# Mutating a minibinder against a Thermus Roadblock/LAMTOR2 protein

The starting design is an 82-residue helical minibinder that lays its first and fourth helices against a Roadblock/LAMTOR2 domain-containing protein from Thermus. Every structure and binding outcome here comes from computation, not measurement.

Target sequence: MVGAEAIEALGREILEALKRRTGAEGEGYVLWGLTPAELITSLTGLAKEVPALVPRLPLYAERIRQGGFTLLVLLVGQEGEVYLVGTEAPLELLPRGVA

Starting design: HRIGGYSEEEIVAEFAEAIVTGEPSPELRRLLREHPDEVERRIRRRLDEIRRSGRYSALERRGMIVFYEAAREVLRRVLAEA

In silico complex, binder last:
């Protein structure tokens, strides 16, 4: 499994655990970045398409900064409830590739 | 690298709040008015890097591009208000 696919798979495992713990049905998202700043930019872009994220976005950004998160798993319930888990992605798994 | 004494993470967080609320903070307005060229160069550089890089998923690339395009619009609006 290539590095990006490994991080995505970890995120999907976390998402399934989150669904089990909350009992919520809804849309799941897995986001990662090389730095917490990149994660915040990706999350903000998603919020333009997922309105449920907007009311507390500043709080999410603060948590990402404080925790140094580079992986974020979101479950957005059908009534707009938001569950999230942040952690450090194993970025050493990402390809270093020439772009 | 810092712009106007703020780290990239602080600037990104200020832009994120401005983008979702529609109202740039007084601190962000001041930063954009005092360092508009440096902020624009960073936005342009980041967009180029994001578009060329193979490191991001399609979802992440799209989100980051949306963010920086929105940030450029915030910059333009703040400067037009002056």
């Amino acid at each position: 499994m290539v590095g990006a696919e490994a991080i995505e798979a970890l995120g999907r495992e976390i998402l399934e655990a989150l669904k089990r713990r909350t009992g919520a049905e809804g849309e799941g998202y897995v986001l990662w970045g090389l730095t917490p700043a990149e994660l915040i930019t990706s999350l903000t872009g998603l919020a333009k398409e997922v309105p449920a994220l907007v009311p507390r976005l500043p709080l999410y950004a603060e948590r990402i900064r404080q925790g140094g998160f580079t992986l974020l798993v979101l479950l957005v319930g059908q009534e707009g409830e938001v569950y999230l888990v942040g952690t450090e992605a194993p970025l050493e798994l990402l390809p270093r590739g020439v772009a | 690298h810092r712009i106007g004494g703020y780290s990239e993470e602080e600037i990104v967080a200020e832009f994120a709040e401005a983008i979702v609320t529609g109202e740039p903070s007084p601190e962000l307005r001041r930063l954009l008015r005092e360092h508009p060229d440096e902020v624009e160069r960073r936005i342009r550089r980041r967009l180029d890097e994001i578009r060329r890089s193979g490191r991001y998923s399609a979802l992440e690339r799209r989100g980051m591009i949306v963010f920086y395009e929105a940030a450029r619009e915030v910059l333009r609006r703040v400067l037009a208000e002056a």

On binder helix 1, V12, A16 and I19 follow the target helix carrying I40, T41, T44 and K48, while E17 and V20 reach target P58 and L57. Binder helix 4 closes in alongside, gathering M64, F67 and Y68 around target T41 and setting E60 against a target strand at L31 and W32. Salt bridges join binder R46 to target E38 and binder R62 to target E49. Each variant below mutates the binder, starting from the best design so far.

## V20→I and R52→K

V20 on helix 1 touches target L57, whereas R52 on helix 3 has no steady partner on the target. After both mutations, the predicted affinity is lower. The variant cannot be placed with confidence, so there are no new contacts to read, and this pair alone cannot tell us which mutation is responsible.

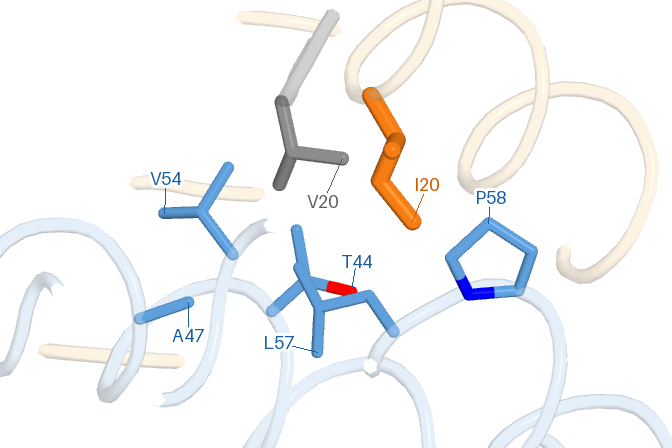
V20→I near target V54, L57 and P58, with the old side chain gray, the new one orange and target residues blue. Throughout, dashed lines are the polar contacts of just the one model drawn; the discussion ignores those that don't recur across predictions.

## G63→A

G63 on helix 4 just grazes target T41, S42 and G45. Judged against the starting design, alanine confers diminished predicted binding. No reliable complex emerges. My inference is that the helices approach so closely here that even a methyl group gets in the way.

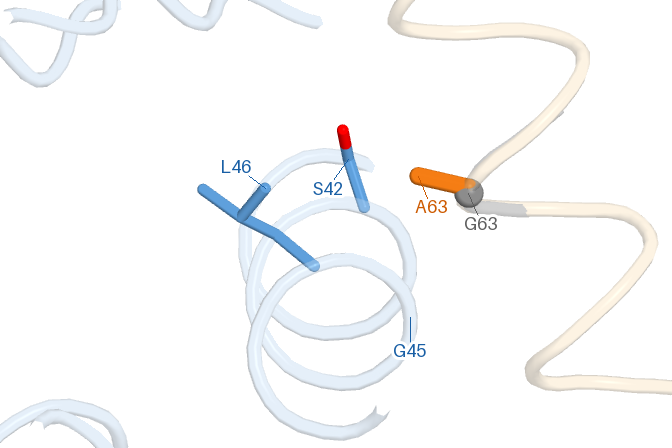
G63→A, laid onto the earlier design's pose, beside target S42, G45 and L46.

## E9→F and E60→H

E9 on helix 1 lies against target A37 and R65. E60 on helix 4 touches target L31 and W32 and hydrogen-bonds to the W32 backbone. For predicted binding, the result is rough parity with the starting design, which is kept.

Binder F9 extends its reach to target P36 and I40, while H60 keeps its hold on W32 but leaves L31. Elsewhere, binder V20 picks up target V54, Y56 trades packing with target E38 for W32, and E17 and M64 lose target P58 and T41, respectively. The gains and losses may simply cancel.

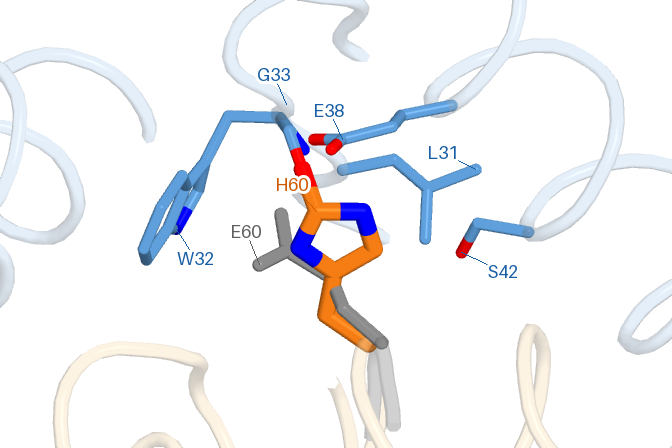
E60→H beside target L31, W32 and S42.

## V20→I

Here V20, the neighbor of target L57, changes by itself. Put simply, isoleucine is predicted to make the binder stick less tightly. Its placement is uncertain, but we learn that the earlier loss did not require R52→K. Both side chains are hydrophobic and β-branched, so I suspect the extra carbon fits poorly.

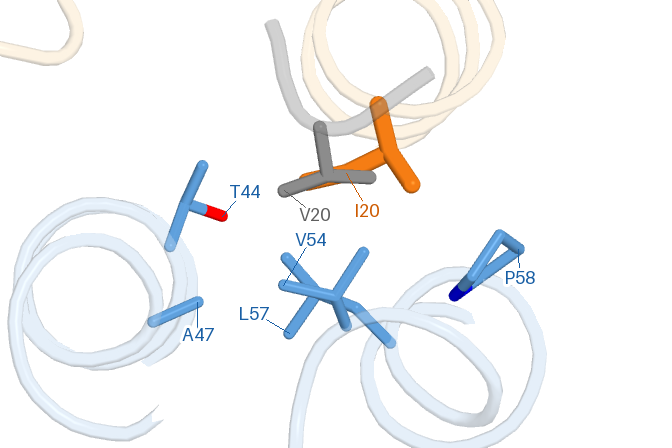
V20→I among target T44, A47, V54, L57 and P58.

## R46→H

R46 reaches from helix 3 to form a salt bridge with target E38. Built from the starting design, the histidine variant is the weaker predicted binder. It has no dependable bound geometry. Histidine is shorter than arginine and mostly uncharged at neutral pH, which probably makes it a poorer partner for the carboxylate.

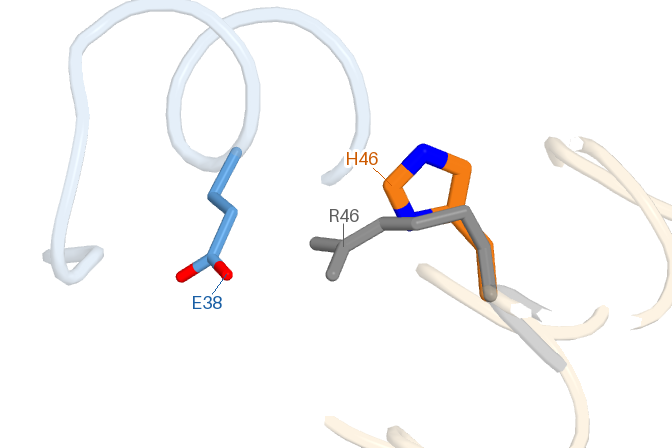
R46→H, overlaid on the earlier design's pose, with target E38.

## Y56→N and E60→R

Y56, in the loop before helix 4, rests against target E38 and hydrogen-bonds to it, while E60 holds the target strand at L31 and W32. Predicted affinity after these mutations is reduced. The complex is too uncertain to interpret. Losing the aromatic ring could hurt, as could putting a long cation beside the strand.

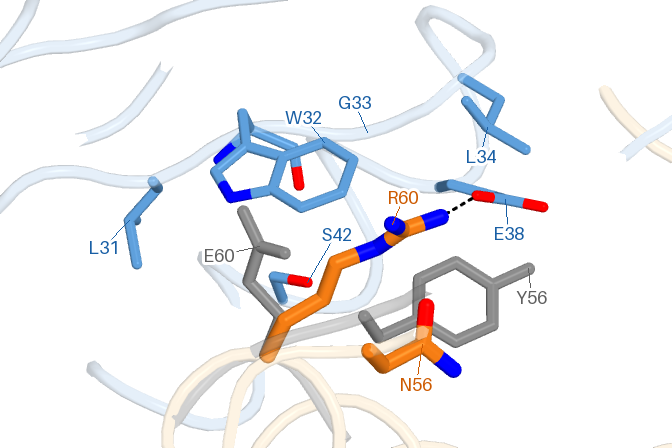
Y56→N and E60→R near target W32, L34, E38 and S42.

## E9→Q and Y68→Q

E9 meets target A37 and R65, and Y68 on helix 4 leans on target T41. After both become glutamine, the computed affinity is lower, and no convincing binding mode appears. One mutation removes a charge and the other a broad packing surface, and their effects cannot be separated.

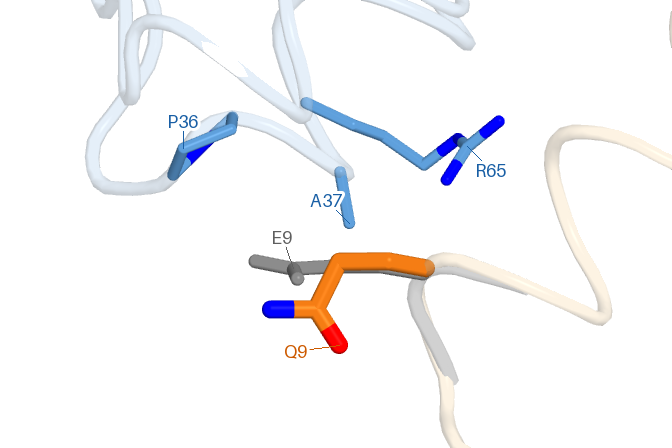
E9→Q, superposed on the earlier design's pose, near target P36, A37 and R65.

## R42→L and E60→Q

R42 on helix 3 makes no lasting contact with the target, while E60 sits against target L31 and W32. Judged against the starting design, the pair confers diminished binding in the prediction. There are no trustworthy contacts to explain why. Leucine might disturb the binder's own surface or fold, but neither mutation is tested alone.

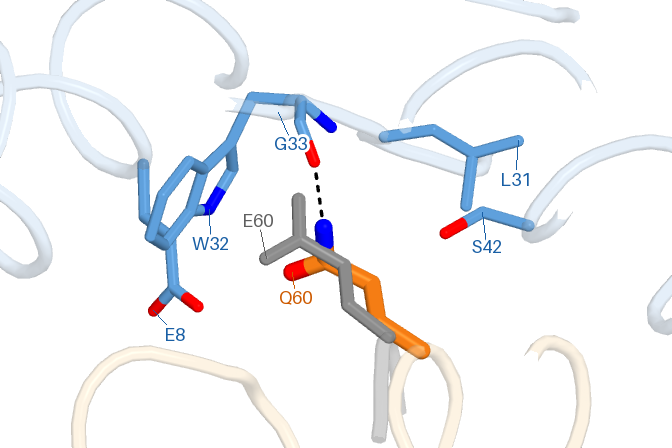
E60→Q with the target's E8, L31, W32 and S42.

## E9→D and A16→K

Both positions are on helix 1, E9 against target A37 and R65, and A16 against target T44. The result for predicted binding is a loss relative to the starting design. The binder finds no well-defined seat. A long, charged lysine plausibly fits badly where a methyl group sat, although the shorter aspartate may contribute.

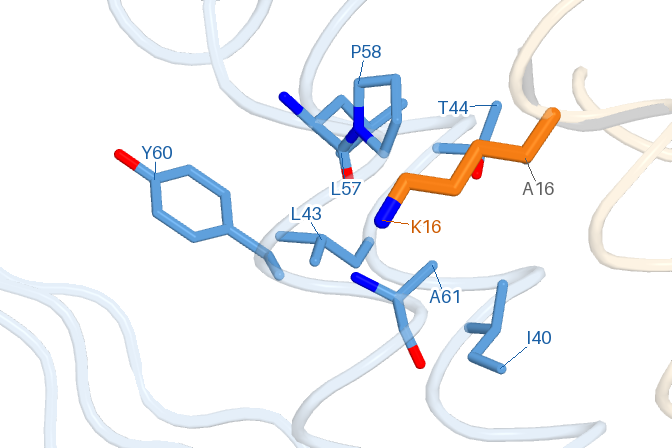
A16→K, laid onto the earlier design's pose, among target I40, T44, L57 and A61.

## Y68→T

Y68 contributes to the helix 4 cluster around target T41. Threonine here is expected to make the binder stick less tightly. The modelled arrangement is unreliable, but a short side chain probably cannot cover what the ring covers, and β-branching is less favorable in a helix. That would also fit the loss with the pair containing Y68→Q, where the ring likewise goes.

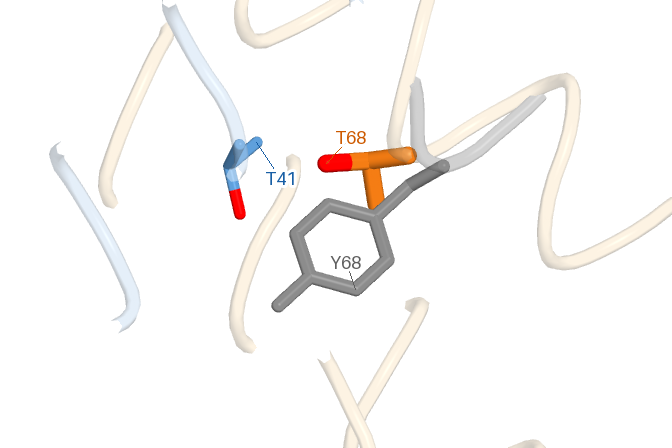
Y68→T beside target T41.

## E8→V and E60→Q

Binder E8 on helix 1 touches target A37, and E60 contacts target L31 and W32, including the W32 backbone. Built from the starting design, this variant is by far the stronger predicted binder and becomes the best design so far.

Q60 keeps the strand contacts and adds a hydrogen bond to target S42. V8 only brushes target A37, and binder L59 loses target L31. An amide can both donate and accept hydrogen bonds and costs less to bury than a carboxylate, which may suit this site. Removing negative charges may also help near target E38. Yet E60→Q fared worse alongside R42→L, so the credit belongs to the pair.

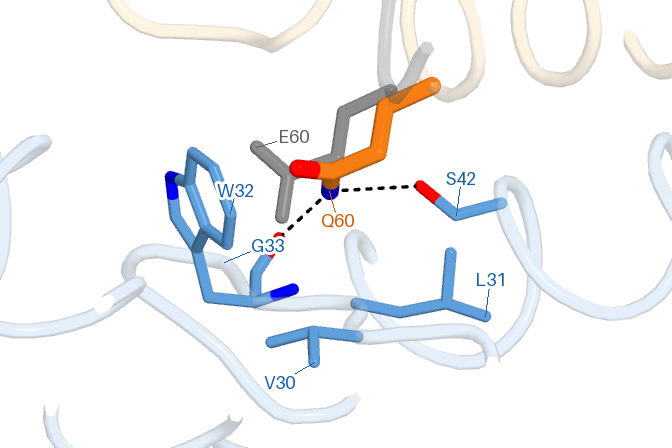
E60→Q against target V30, L31, W32, G33 and S42.

## E9→Y

With V8 and Q60 carried forward, E9 still meets target A37 and R65. Predicted affinity after the change to tyrosine is sharply reduced, and the binder's position becomes uncertain. Losing an acid near target R65 is not a sufficient explanation, since phenylalanine was tolerated alongside E60→H. The hydroxyl or the different sequence background may matter.

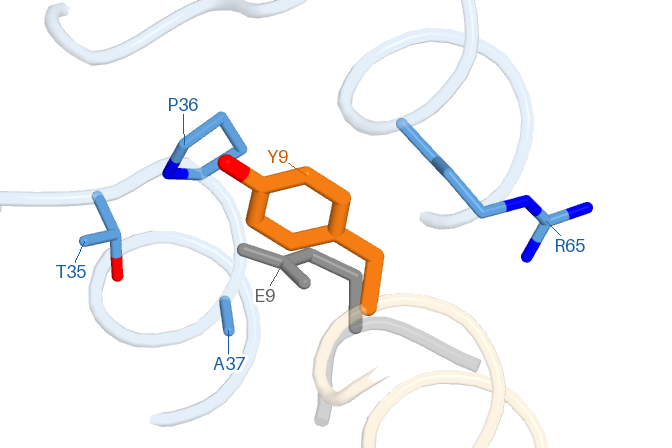
E9→Y near target T35, P36, A37 and R65.

## E17→D

E17 on helix 1 rests against target P58. After it is shortened to aspartate, the predicted affinity is about the same, and the mutation is not kept. D17 has no steady target contact, binder E9 shifts from target A37 to P36, and binder R46 loses its salt bridge to target E38. Apparently neither the P58 contact nor that bridge is essential in this background, so the earlier cost of R46→H may involve more than the bridge.

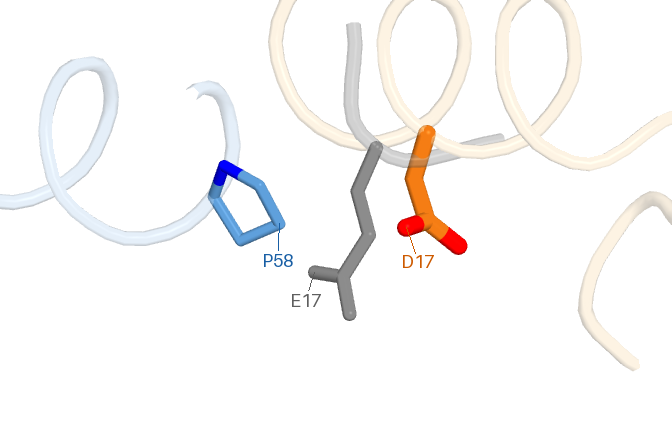
E17→D beside target P58.

## R46→N and F67→L

R46 pairs with target E38, and F67 on helix 4 lies across target T41 and T44. Judged against the best design so far, these mutations confer greatly diminished predicted binding. No credible complex remains to inspect. A charge and a central aromatic ring disappear together, and either could account for the drop.

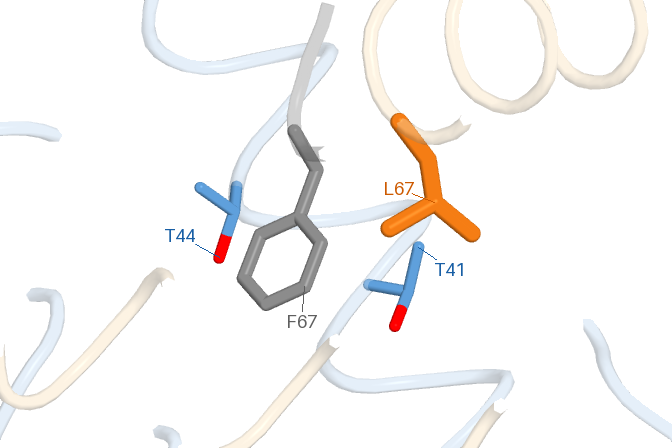
F67→L facing target T41 and T44.

## A13→V

A13 on helix 1 makes only glancing contact with target A61. For predicted binding, the result is a gain over the best design so far, and valine is carried forward. V13 now sits against target A61 and R65, although binder Q60 loses contact with target L31. The added methyl groups probably fill space that alanine leaves open, meeting the target's alanine and the aliphatic stem of its arginine.

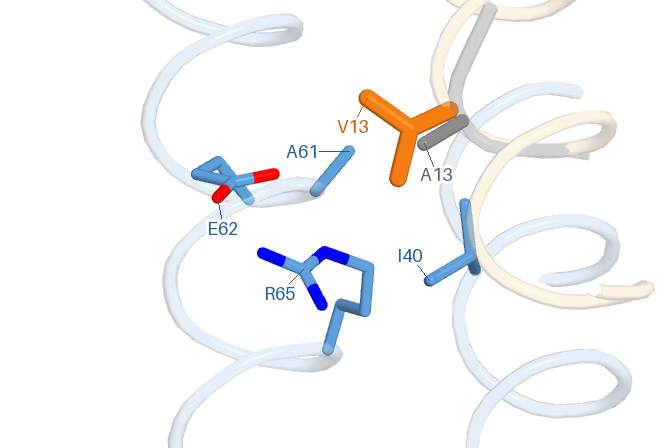
A13→V among target I40, A61, E62 and R65.

## Y56→F

In the design carrying V8, V13 and Q60, loop residue Y56 both touches and hydrogen-bonds to target E38. Put simply, removing its hydroxyl is predicted to make the binder stick more tightly, and the mutation is kept.

F56 gives up the hydrogen bond but stays against target E38. Binder R55 gains a backbone hydrogen bond to target W32, binder S57 settles against that same tryptophan, and Q60 regains target L31. I infer that releasing the tether to E38 lets the loop fit the strand better.

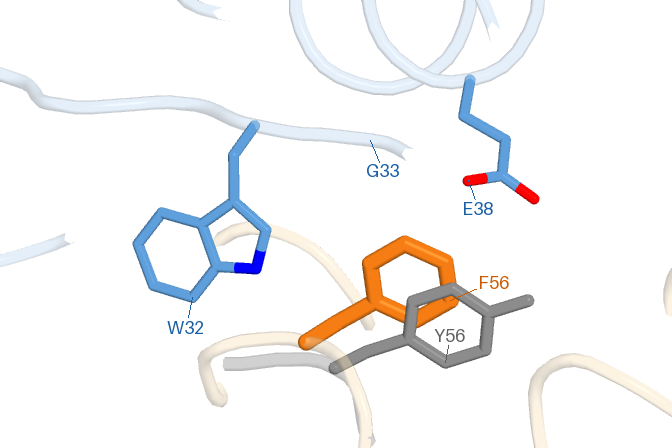
Y56→F near target W32, G33 and E38.

## F67→L

F67, which covers target T41 and T44, now changes alone. Built from the best design so far, the leucine variant is much the weaker predicted binder and is dropped. Its docking is uncertain, but leucine probably cannot reproduce the ring's broad, flat contact. This mutation could also explain the earlier loss with R46→N, leaving the effect of that asparagine unknown.

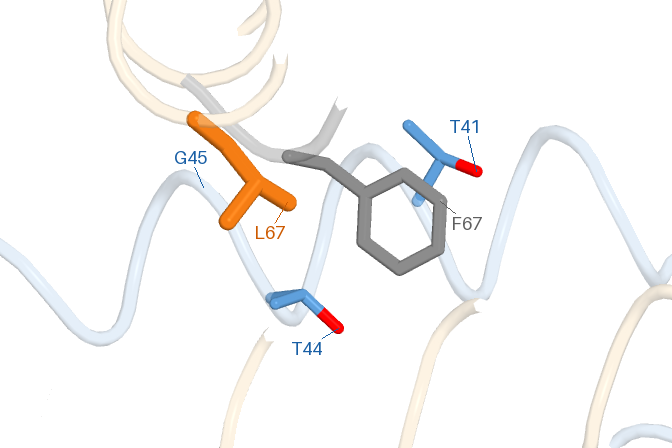
F67→L beside target T41, T44 and G45.

## The design with E8→V, A13→V, Y56→F and E60→Q

The best design overall carries these four mutations. It has a confidently modelled interface and is predicted to bind far better than the start.

Final sequence: HRIGGYSVEEIVVEFAEAIVTGEPSPELRRLLREHPDEVERRIRRRLDEIRRSGRFSALQRRGMIVFYEAAREVLRRVLAEA

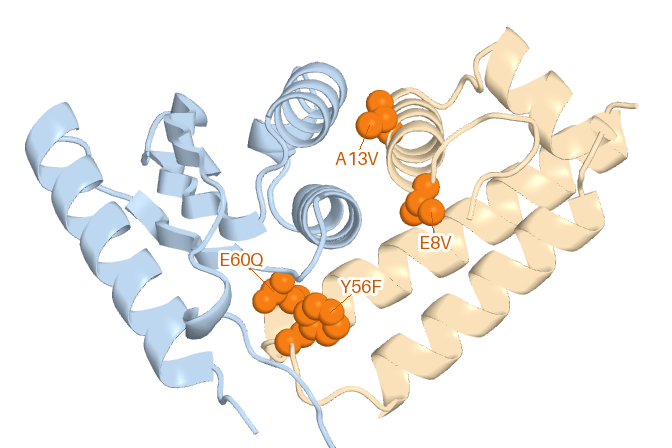
The whole final complex, with the target pale blue, the binder pale orange and side chains that differ from the start as orange spheres.

## What this target wants from a binder

The predictions favor a closely fitted, largely nonpolar cover for the target helix around T41 and T44, supplied by binder V12, A16, M64, V66, F67 and Y68. They favor aromatic rings at 67 and 68, glycine at 63 and valine at 20. Position 16 probably needs to stay small, though it was changed only in a pair. At position 13, valine does better than alanine opposite target A61 and R65.

At the target's L31 and W32 strand, the predictions favor phenylalanine at binder position 56, with the neighboring loop close to W32. They also favor glutamine at 60, linking the strand backbone to target S42, when it comes with valine at 8. Binder R46 and R55 pair with target E38 and R62 with target E49, though the value of each bridge is unsettled.

The mutations to avoid, on these predictions, are those that add bulk at binder positions 20 or 63, replace the rings at 67 or 68 with smaller side chains, or put histidine at 46 or tyrosine at 9.